Sequence edits in a minibinder against a Persicimonas caeni GTP-binding protein

The target was a GTP-binding protein from Persicimonas caeni.

Target sequence: MVLCDPDDQLVEWSNQHHYRSAHEHDDQVSSVAFEWDRAFHGEKLQRWLRYFLMLNGAHIFRMKGIVAVDGMDTRMVFQGVHKLFEARSDQPWGDAPRRSQMVFIGRHLDEDVLVSSLEECLI

Starting binder sequence: SVERRRLEAMDEDGNPYSATLTIVDGIIVEVKASSPESKEVFGELEGAPADKLYDLLNKIIERFGLDYIKVHHLN

A model of the two together, with the target as the first chain:
């Protein structure tokens, strides 16, 4: 069902990575990563993801997220590779800290808009 | 066991498509499309094995010029 392993290296991607290409105007790929200690409002996050995909889905090369959602004991996991995106809950948080992490790799990513719009979904 | 998936997609022109899949014992037994256009896009999934779902979705993306498909597990 998933295109890649949802547990793969998400924590190690928490640092932002920026790519530079010889074609500054057309080919810049950026990597943005976010982390929060607060839970997300589930309905707001679902609406956010829908709008994010509407605006950015064609330009995303890869995305991963492990997210704490208010009222869920399980992790909300989303991931995507080249236009095919999946969201599901998987395993319980258990004793693990409920930290939300997201990584996006693609073109035309507006980091300031991503951060501000996601922060509006926090509890 | 019964599983459900919601599919949401958009094409290059901004047209939305959606459907809900019902999967029983590994077979997609129902595709409940939100519109006739969504049925044209996703209807072929009916009857297919669930373990072929994303292979078929990749072909659908190419055939219909979709910008993305999101699969949401409802259970």
């Amino acid at each position: 069902m998933v295109l890649c392993d949802p547990d793969d290296q998400l924590v190690e991607w928490s640092n932002q990575h920026h790519y530079r290409s010889a074609h500054e105007h057309d080919d810049q790929v950026s990597s943005v990563a976010f982390e929060w200690d607060r839970a997300f409002h589930g309905e707001k996050l679902q609406r956010w993801l829908r709008y994010f995909l509407m605006l950015n889905g064609a330009h995303i090369f890869r995305m991963k997220g492990i997210v704490a959602v208010d009222g869920m004991d399980t992790r909300m996991v989303f991931q995507g590779v080249h236009k095919l995106f999946e969201a599901r809950s998987d395993q319980p948080w258990g004793d693990a800290p409920r930290r939300s992490q997201m990584v996006f790799i693609g073109r035309h990513l507006d980091e300031d808009v991503l951060v501000s719009s996601l922060e509006e979904c926090l509890i | 066991s019964v599983e459900r998936r919601r599919l949401e997609a958009m094409d290059e022109d901004g047209n939305p498509y959606s459907a809900t899949l019902t999967i029983v014992d590994g077979i997609i037994v129902e595709v409940k499309a939100s519109s006739p256009e969504s049925k044209e896009v996703f209807g072929e999934l009916e009857g297919a094995p669930a373990d072929k779902l994303y292979d078929l979705l990749n072909k659908i993306i190419e055939r219909f010029g979709l910008d993305y498909i999101k699969v949401h597990h409802l259970n």

All structures and effects on binding described here were predicted by computation, and none was measured.

The first variant changed the binder's M to H at position 10, Y to T at position 54 and I to T at position 69, and it ranked worse than the starting design. Originally, M10 lay against target M54, Y54 and I69 touched target L84, and the I69 backbone hydrogen-bonded to target K83 and F85. The variant could not be placed reliably. Smaller or more polar side chains may have covered these hydrophobic residues less well.

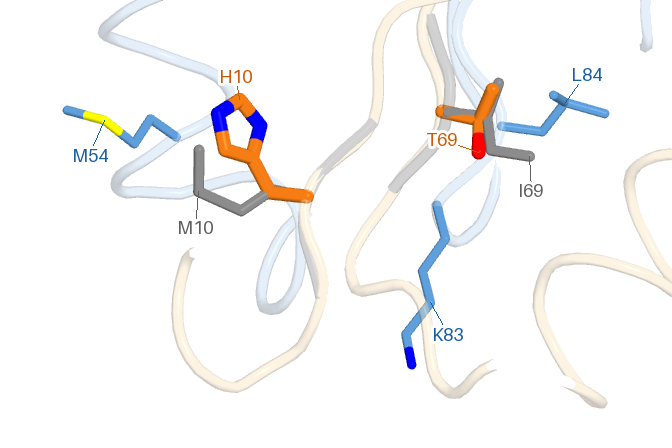
Edits I to T at 69 and M to H at 10, overlaid on the earlier pose near target M54, K83 and L84, with old side chains gray, new ones orange and target residues blue. Dashes in these pictures mark polar contacts in a single prediction; a bond that most other predictions lack is treated as absent in the text.

Changing Y to D at position 68, K to L at position 70 and H to Q at position 72, all in the binder's fourth strand, improved the modelled interface. D68 lost tyrosine's contact with target G57, Q72 remained peripheral, and binder E8 gained a salt bridge to target R50. L70 lay against target L49, F85 and E86, a largely hydrophobic site that plausibly suited leucine better than lysine, although no edit was isolated. This became the best design so far.

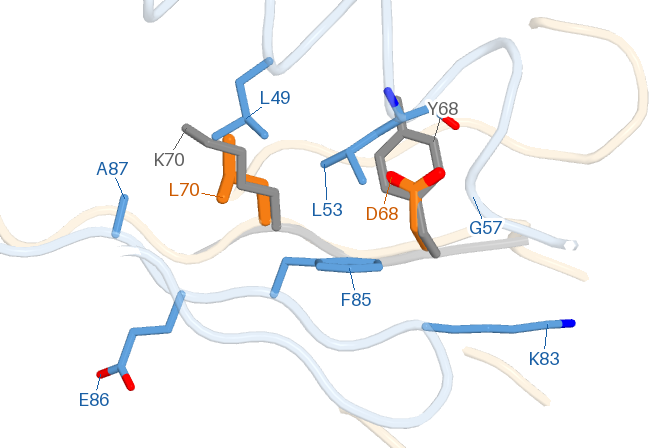
Edits Y to D at 68 and K to L at 70, with target L49, L53, G57 and F85.

Replacing Y with L at position 54, I with L at position 61 and L with M at position 66 was predicted to weaken binding greatly. In the binder's second helix, Y54 had touched target M1 and L84 and hydrogen-bonded to E86, while I61 had met target K83. No dependable pose emerged, but leucine cannot supply tyrosine's hydrogen bond, which may have contributed.

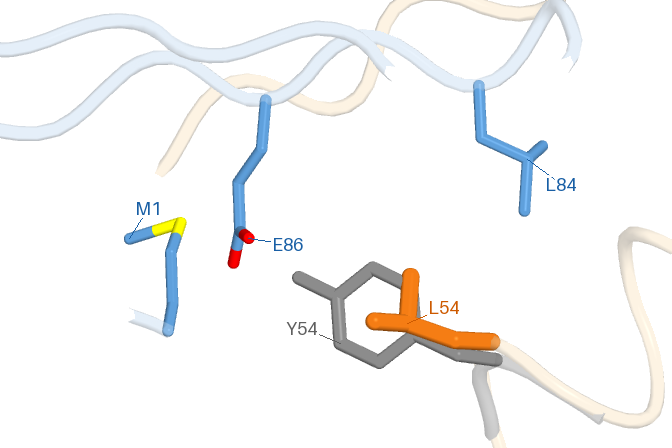
Edit Y to L at 54, with target M1, L84 and E86.

With the single edit L to R at position 70, predicted affinity fell sharply. The complex could not be modelled with confidence, possibly because a charged side chain was poorly accommodated where leucine had covered target L49 and F85.

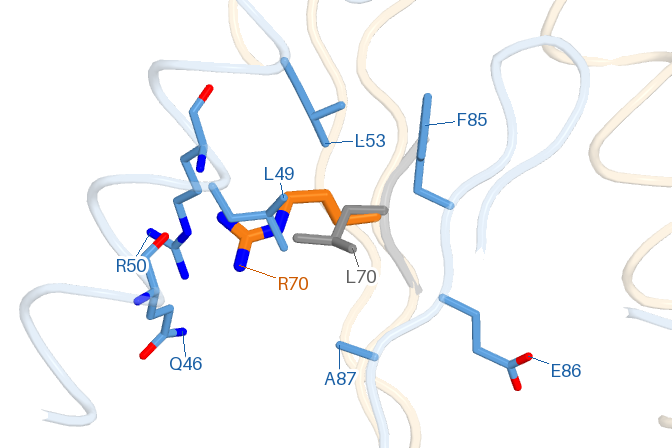
Edit L to R at 70, overlaid on the earlier pose near target L49, R50 and F85.

Three edits in the second helix, D to E at position 55, L to A at position 57 and N to Y at position 58, left the ranking about the same. A57 still reached target L84, and Y58 lay against it while hydrogen-bonding to the backbone of target V81 and H82. Position 55 made no lasting contact. The new bonds may have offset the smaller side chain at 57, and the edits were not kept.

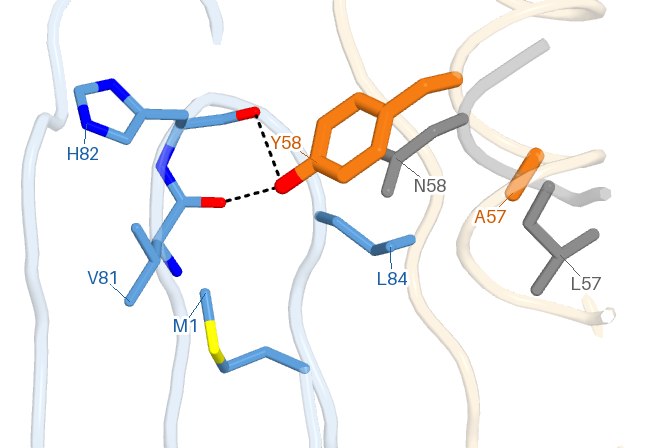
Edits N to Y at 58 and L to A at 57, with target V81, H82 and L84.

A variant with E to L at position 8 and L to W at position 66 ranked far worse. E8, in the binder's first strand, had formed a salt bridge with target R50, whereas loop residue L66 had only grazed target K83. Without a reliable pose, loss of the charge pair could not be distinguished from a poor fit of the bulky tryptophan.

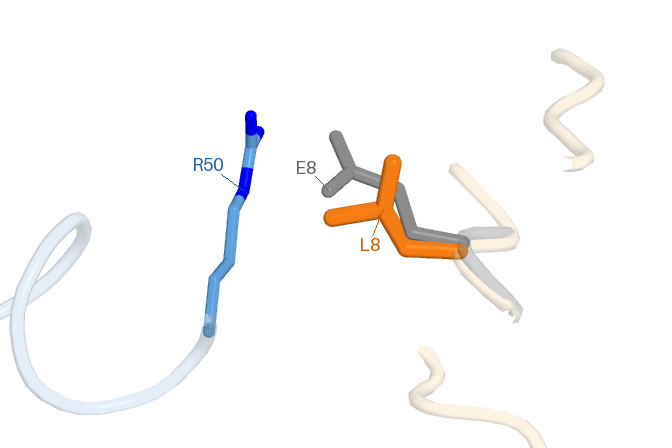
Edit E to L at 8, overlaid on the earlier pose beside target R50.

Changing E to Q at position 8 and D to I at position 68 was predicted to strengthen binding greatly. Q8 gave up the salt bridge but rested against target R50 and M54. I68 kept target L53 and F85 and exchanged K83 for M54 and G57. Removing a carboxylate from this hydrophobic surface probably helped, though the edits were not separated. Despite binder R6 now lying near the like-charged target R50, this became the best design so far.

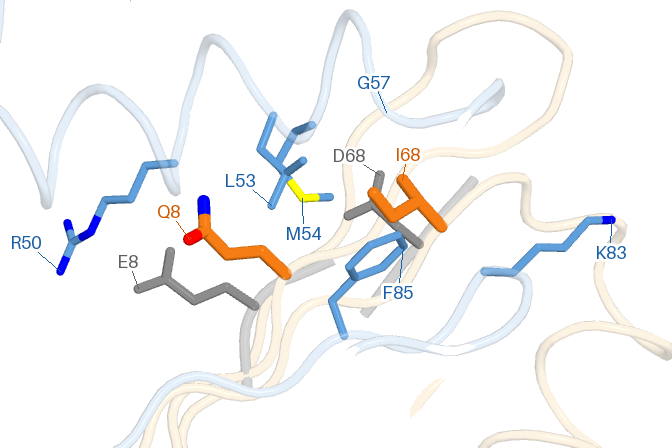
Edits D to I at 68 and E to Q at 8, with target R50, L53, M54 and F85.

When D was changed to P at position 67, the modelled interface deteriorated markedly. D67 had rested on target A58, whereas proline only brushed target K83. Binder L66 also lost a backbone hydrogen bond to K83, and L70 lost contact with target E86. Proline restricts the backbone and lacks an amide hydrogen, so it may have distorted the start of the fourth strand.

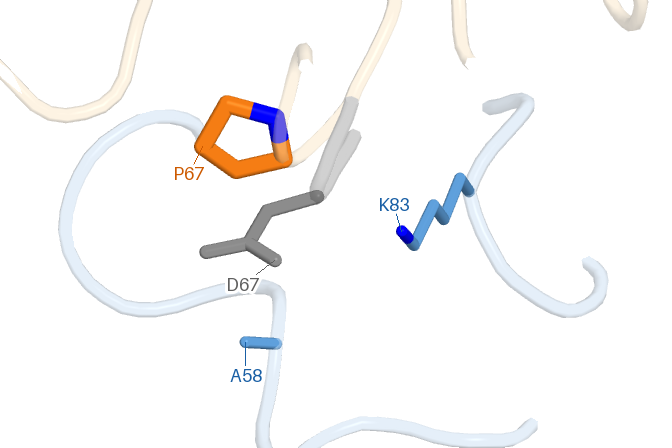
Edit D to P at 67, with target A58 and K83.

The edit I to H at position 61 was predicted to impair binding severely. Isoleucine had leaned on target K83, presumably along its aliphatic stretch. The variant gave no trustworthy pose, but a more polar ring may have been a poor substitute in that contact.

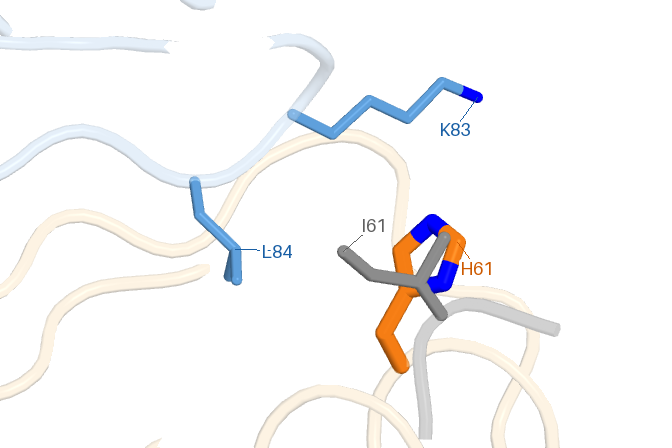
Edit I to H at 61, with target K83 and L84.

Combining Q to F at position 8, D to G at position 25 and H to R at position 73 gave a variant that ranked far worse. F8 retained target R50 and M54, and loop position 25 had no stable contact. R73 replaced a hydrogen bond to target E86 with a salt bridge but brought its charge close to target R88. That repulsion may have mattered, although the other edits could not be excluded.

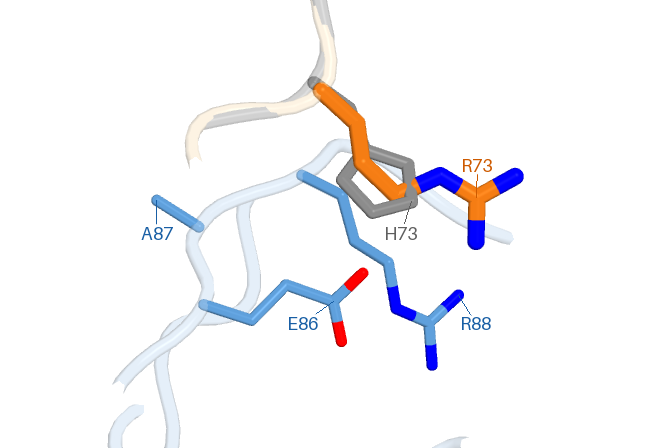
Edit H to R at 73, with target E86, A87 and R88.

After the edit I to Y at position 68, predicted affinity rose. The restored tyrosine touched target L53, G57 and F85, and binder D67 gained a backbone hydrogen bond with target A58. Binder R6 no longer sat close to target R50. These changes apparently outweighed the loss of contacts from positions 8 and 68 to target M54 and of the bond from L66 to target K83. This became the best design so far.

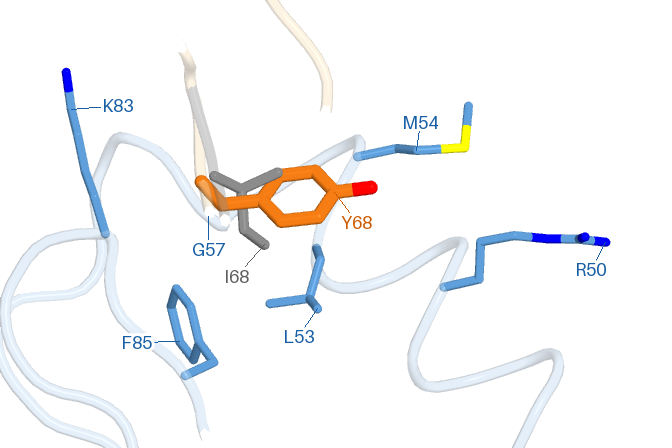
Edit I to Y at 68, with the old binder overlaid on the new pose near target L53, G57 and F85.

With E to Y at position 3, Y to I at position 54 and Y to F at position 68, the modelled interface deteriorated. Position 3 made no steady contact, and F68 exchanged target G57 for K83. I54 touched target M1 and L84 but lost tyrosine's contacts with Q9, L10 and W13 and its hydrogen bond to E86, a plausible but unisolated cause.

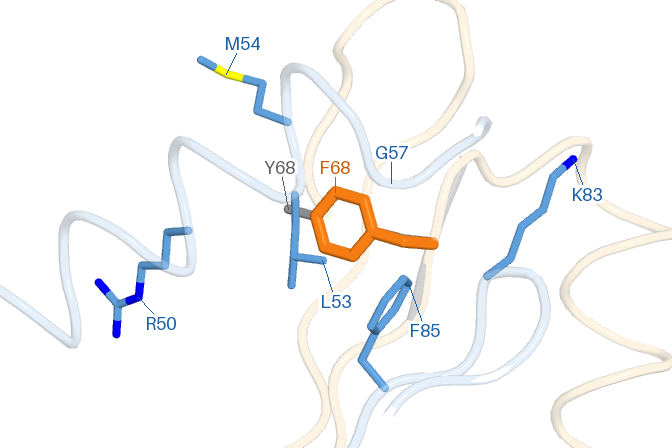
Edit Y to F at 68, with target L53, G57, K83 and F85.

Changing E to D at position 3, L to H at position 66 and V to I at position 71 was predicted to weaken binding. H66 gained a backbone hydrogen bond to target K83, and I71 added contacts with target L84 and E86. However, binder D67 lost its bond to target A58 and L70 its contact with E86, which perhaps cost more.

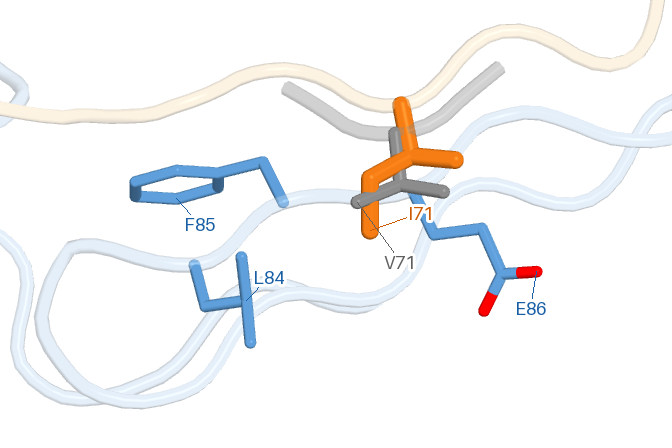
Edit V to I at 71, with target L84, F85 and E86.

The variant carrying L to Y at position 70 ranked worse. Tyrosine kept target L49, L53 and F85, exchanged E86 for A87 and hydrogen-bonded to Q46. Elsewhere, binder I61 lost target L84 and D67 lost its bond to target A58, suggesting that the larger ring shifted the binder.

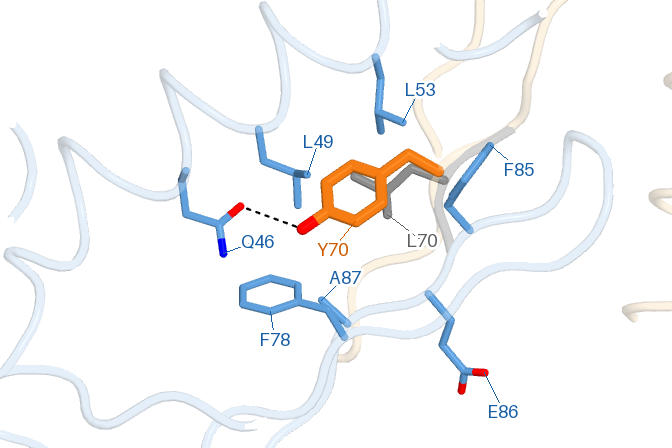
Edit L to Y at 70, with target Q46, L49, L53 and F85.

On changing L to M at position 70, predicted affinity fell. Methionine kept all of leucine's partners and added target F78 and A87, so the contacts did not explain the result. Ordering a more flexible side chain may have carried a cost.

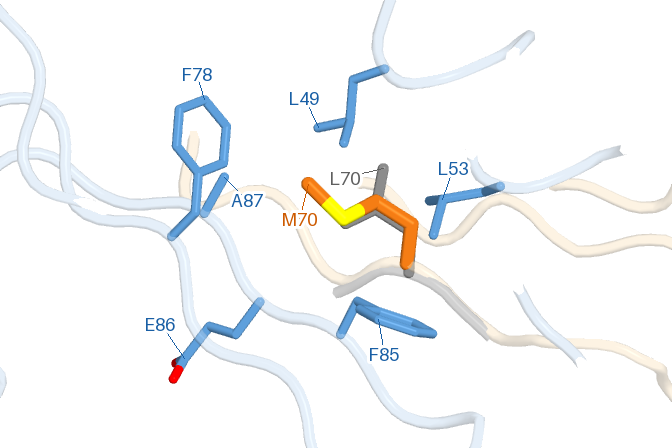
Edit L to M at 70, with target L49, L53, F78 and F85.

The edits R to H at position 5 and V to I at position 71 left predicted binding essentially unchanged. Neither residue at position 5 engaged the target steadily. I71 added a contact with target E86 and kept the backbone bonds to F85 and A87, which probably mattered more than its extra carbon. The edits were not retained.

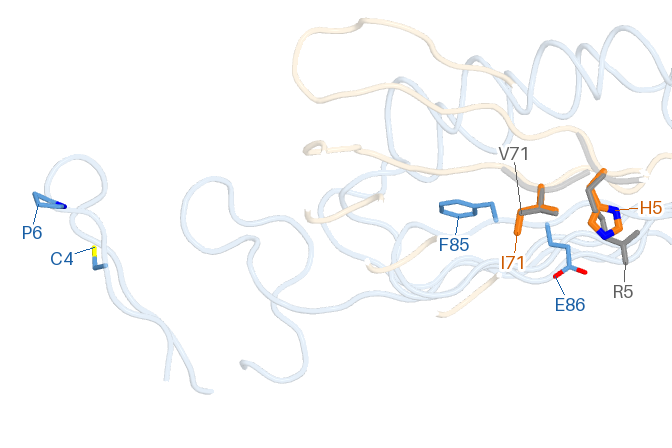
Edits V to I at 71 and R to H at 5, with target C4, P6, F85 and E86.

A variant with L to F at position 66 and I to A at position 69 ranked about level with the best design so far and was not adopted. F66, like leucine, only skimmed target K83. A69 preserved the backbone bonds to target K83 and F85, suggesting that this position acted mainly through its main chain.

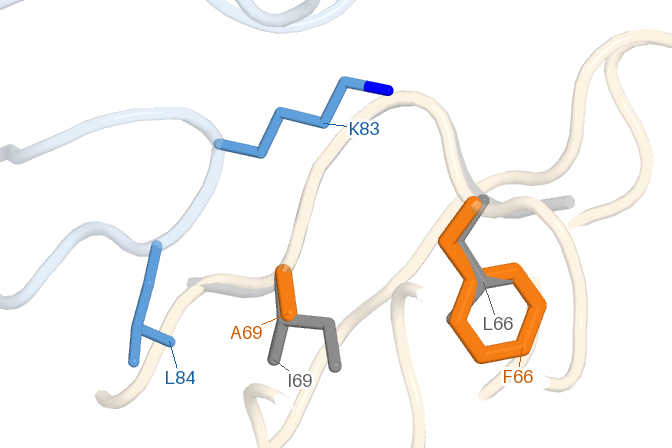
Edits I to A at 69 and L to F at 66, with target K83 and L84.

The best design overall was the variant that restored Y68. It ranked far better than the start, had a confidently predicted interface, and carried E to Q at position 8, K to L at position 70 and H to Q at position 72.

Final binder sequence: SVERRRLQAMDEDGNPYSATLTIVDGIIVEVKASSPESKEVFGELEGAPADKLYDLLNKIIERFGLDYILVQHLN

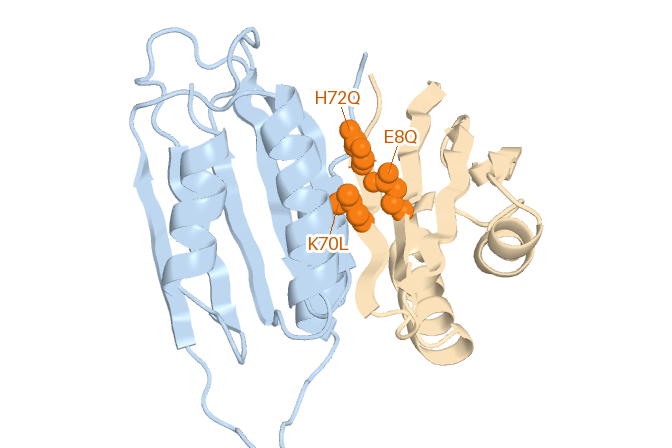
The final complex, with the target pale blue, the binder pale orange and side chains differing from the start as orange spheres.

Taken together, the predictions favored a binder strand paired with the target's, with backbone bonds from positions 69, 71 and 73 to target K83, F85 and A87, and another from D67 to the target loop at A58. Over the hydrophobic surface of target L49, L53 and F85, they preferred tyrosine to isoleucine at binder position 68, and leucine to methionine, tyrosine and especially arginine at 70. In the binder's helix, they favored aliphatic I61 against target K83 and L84. On the evidence of combined edits only, they also favored keeping hydrophobic M10 on target M54, and the rings of Y54 and H73, both hydrogen-bonded to target E86.

The predictions argued against proline at binder position 67, histidine at 61 and, less certainly, aspartate at 68 or arginine at 73. Additional contacts alone were no guarantee of a better ranking, particularly when an existing backbone bond was lost.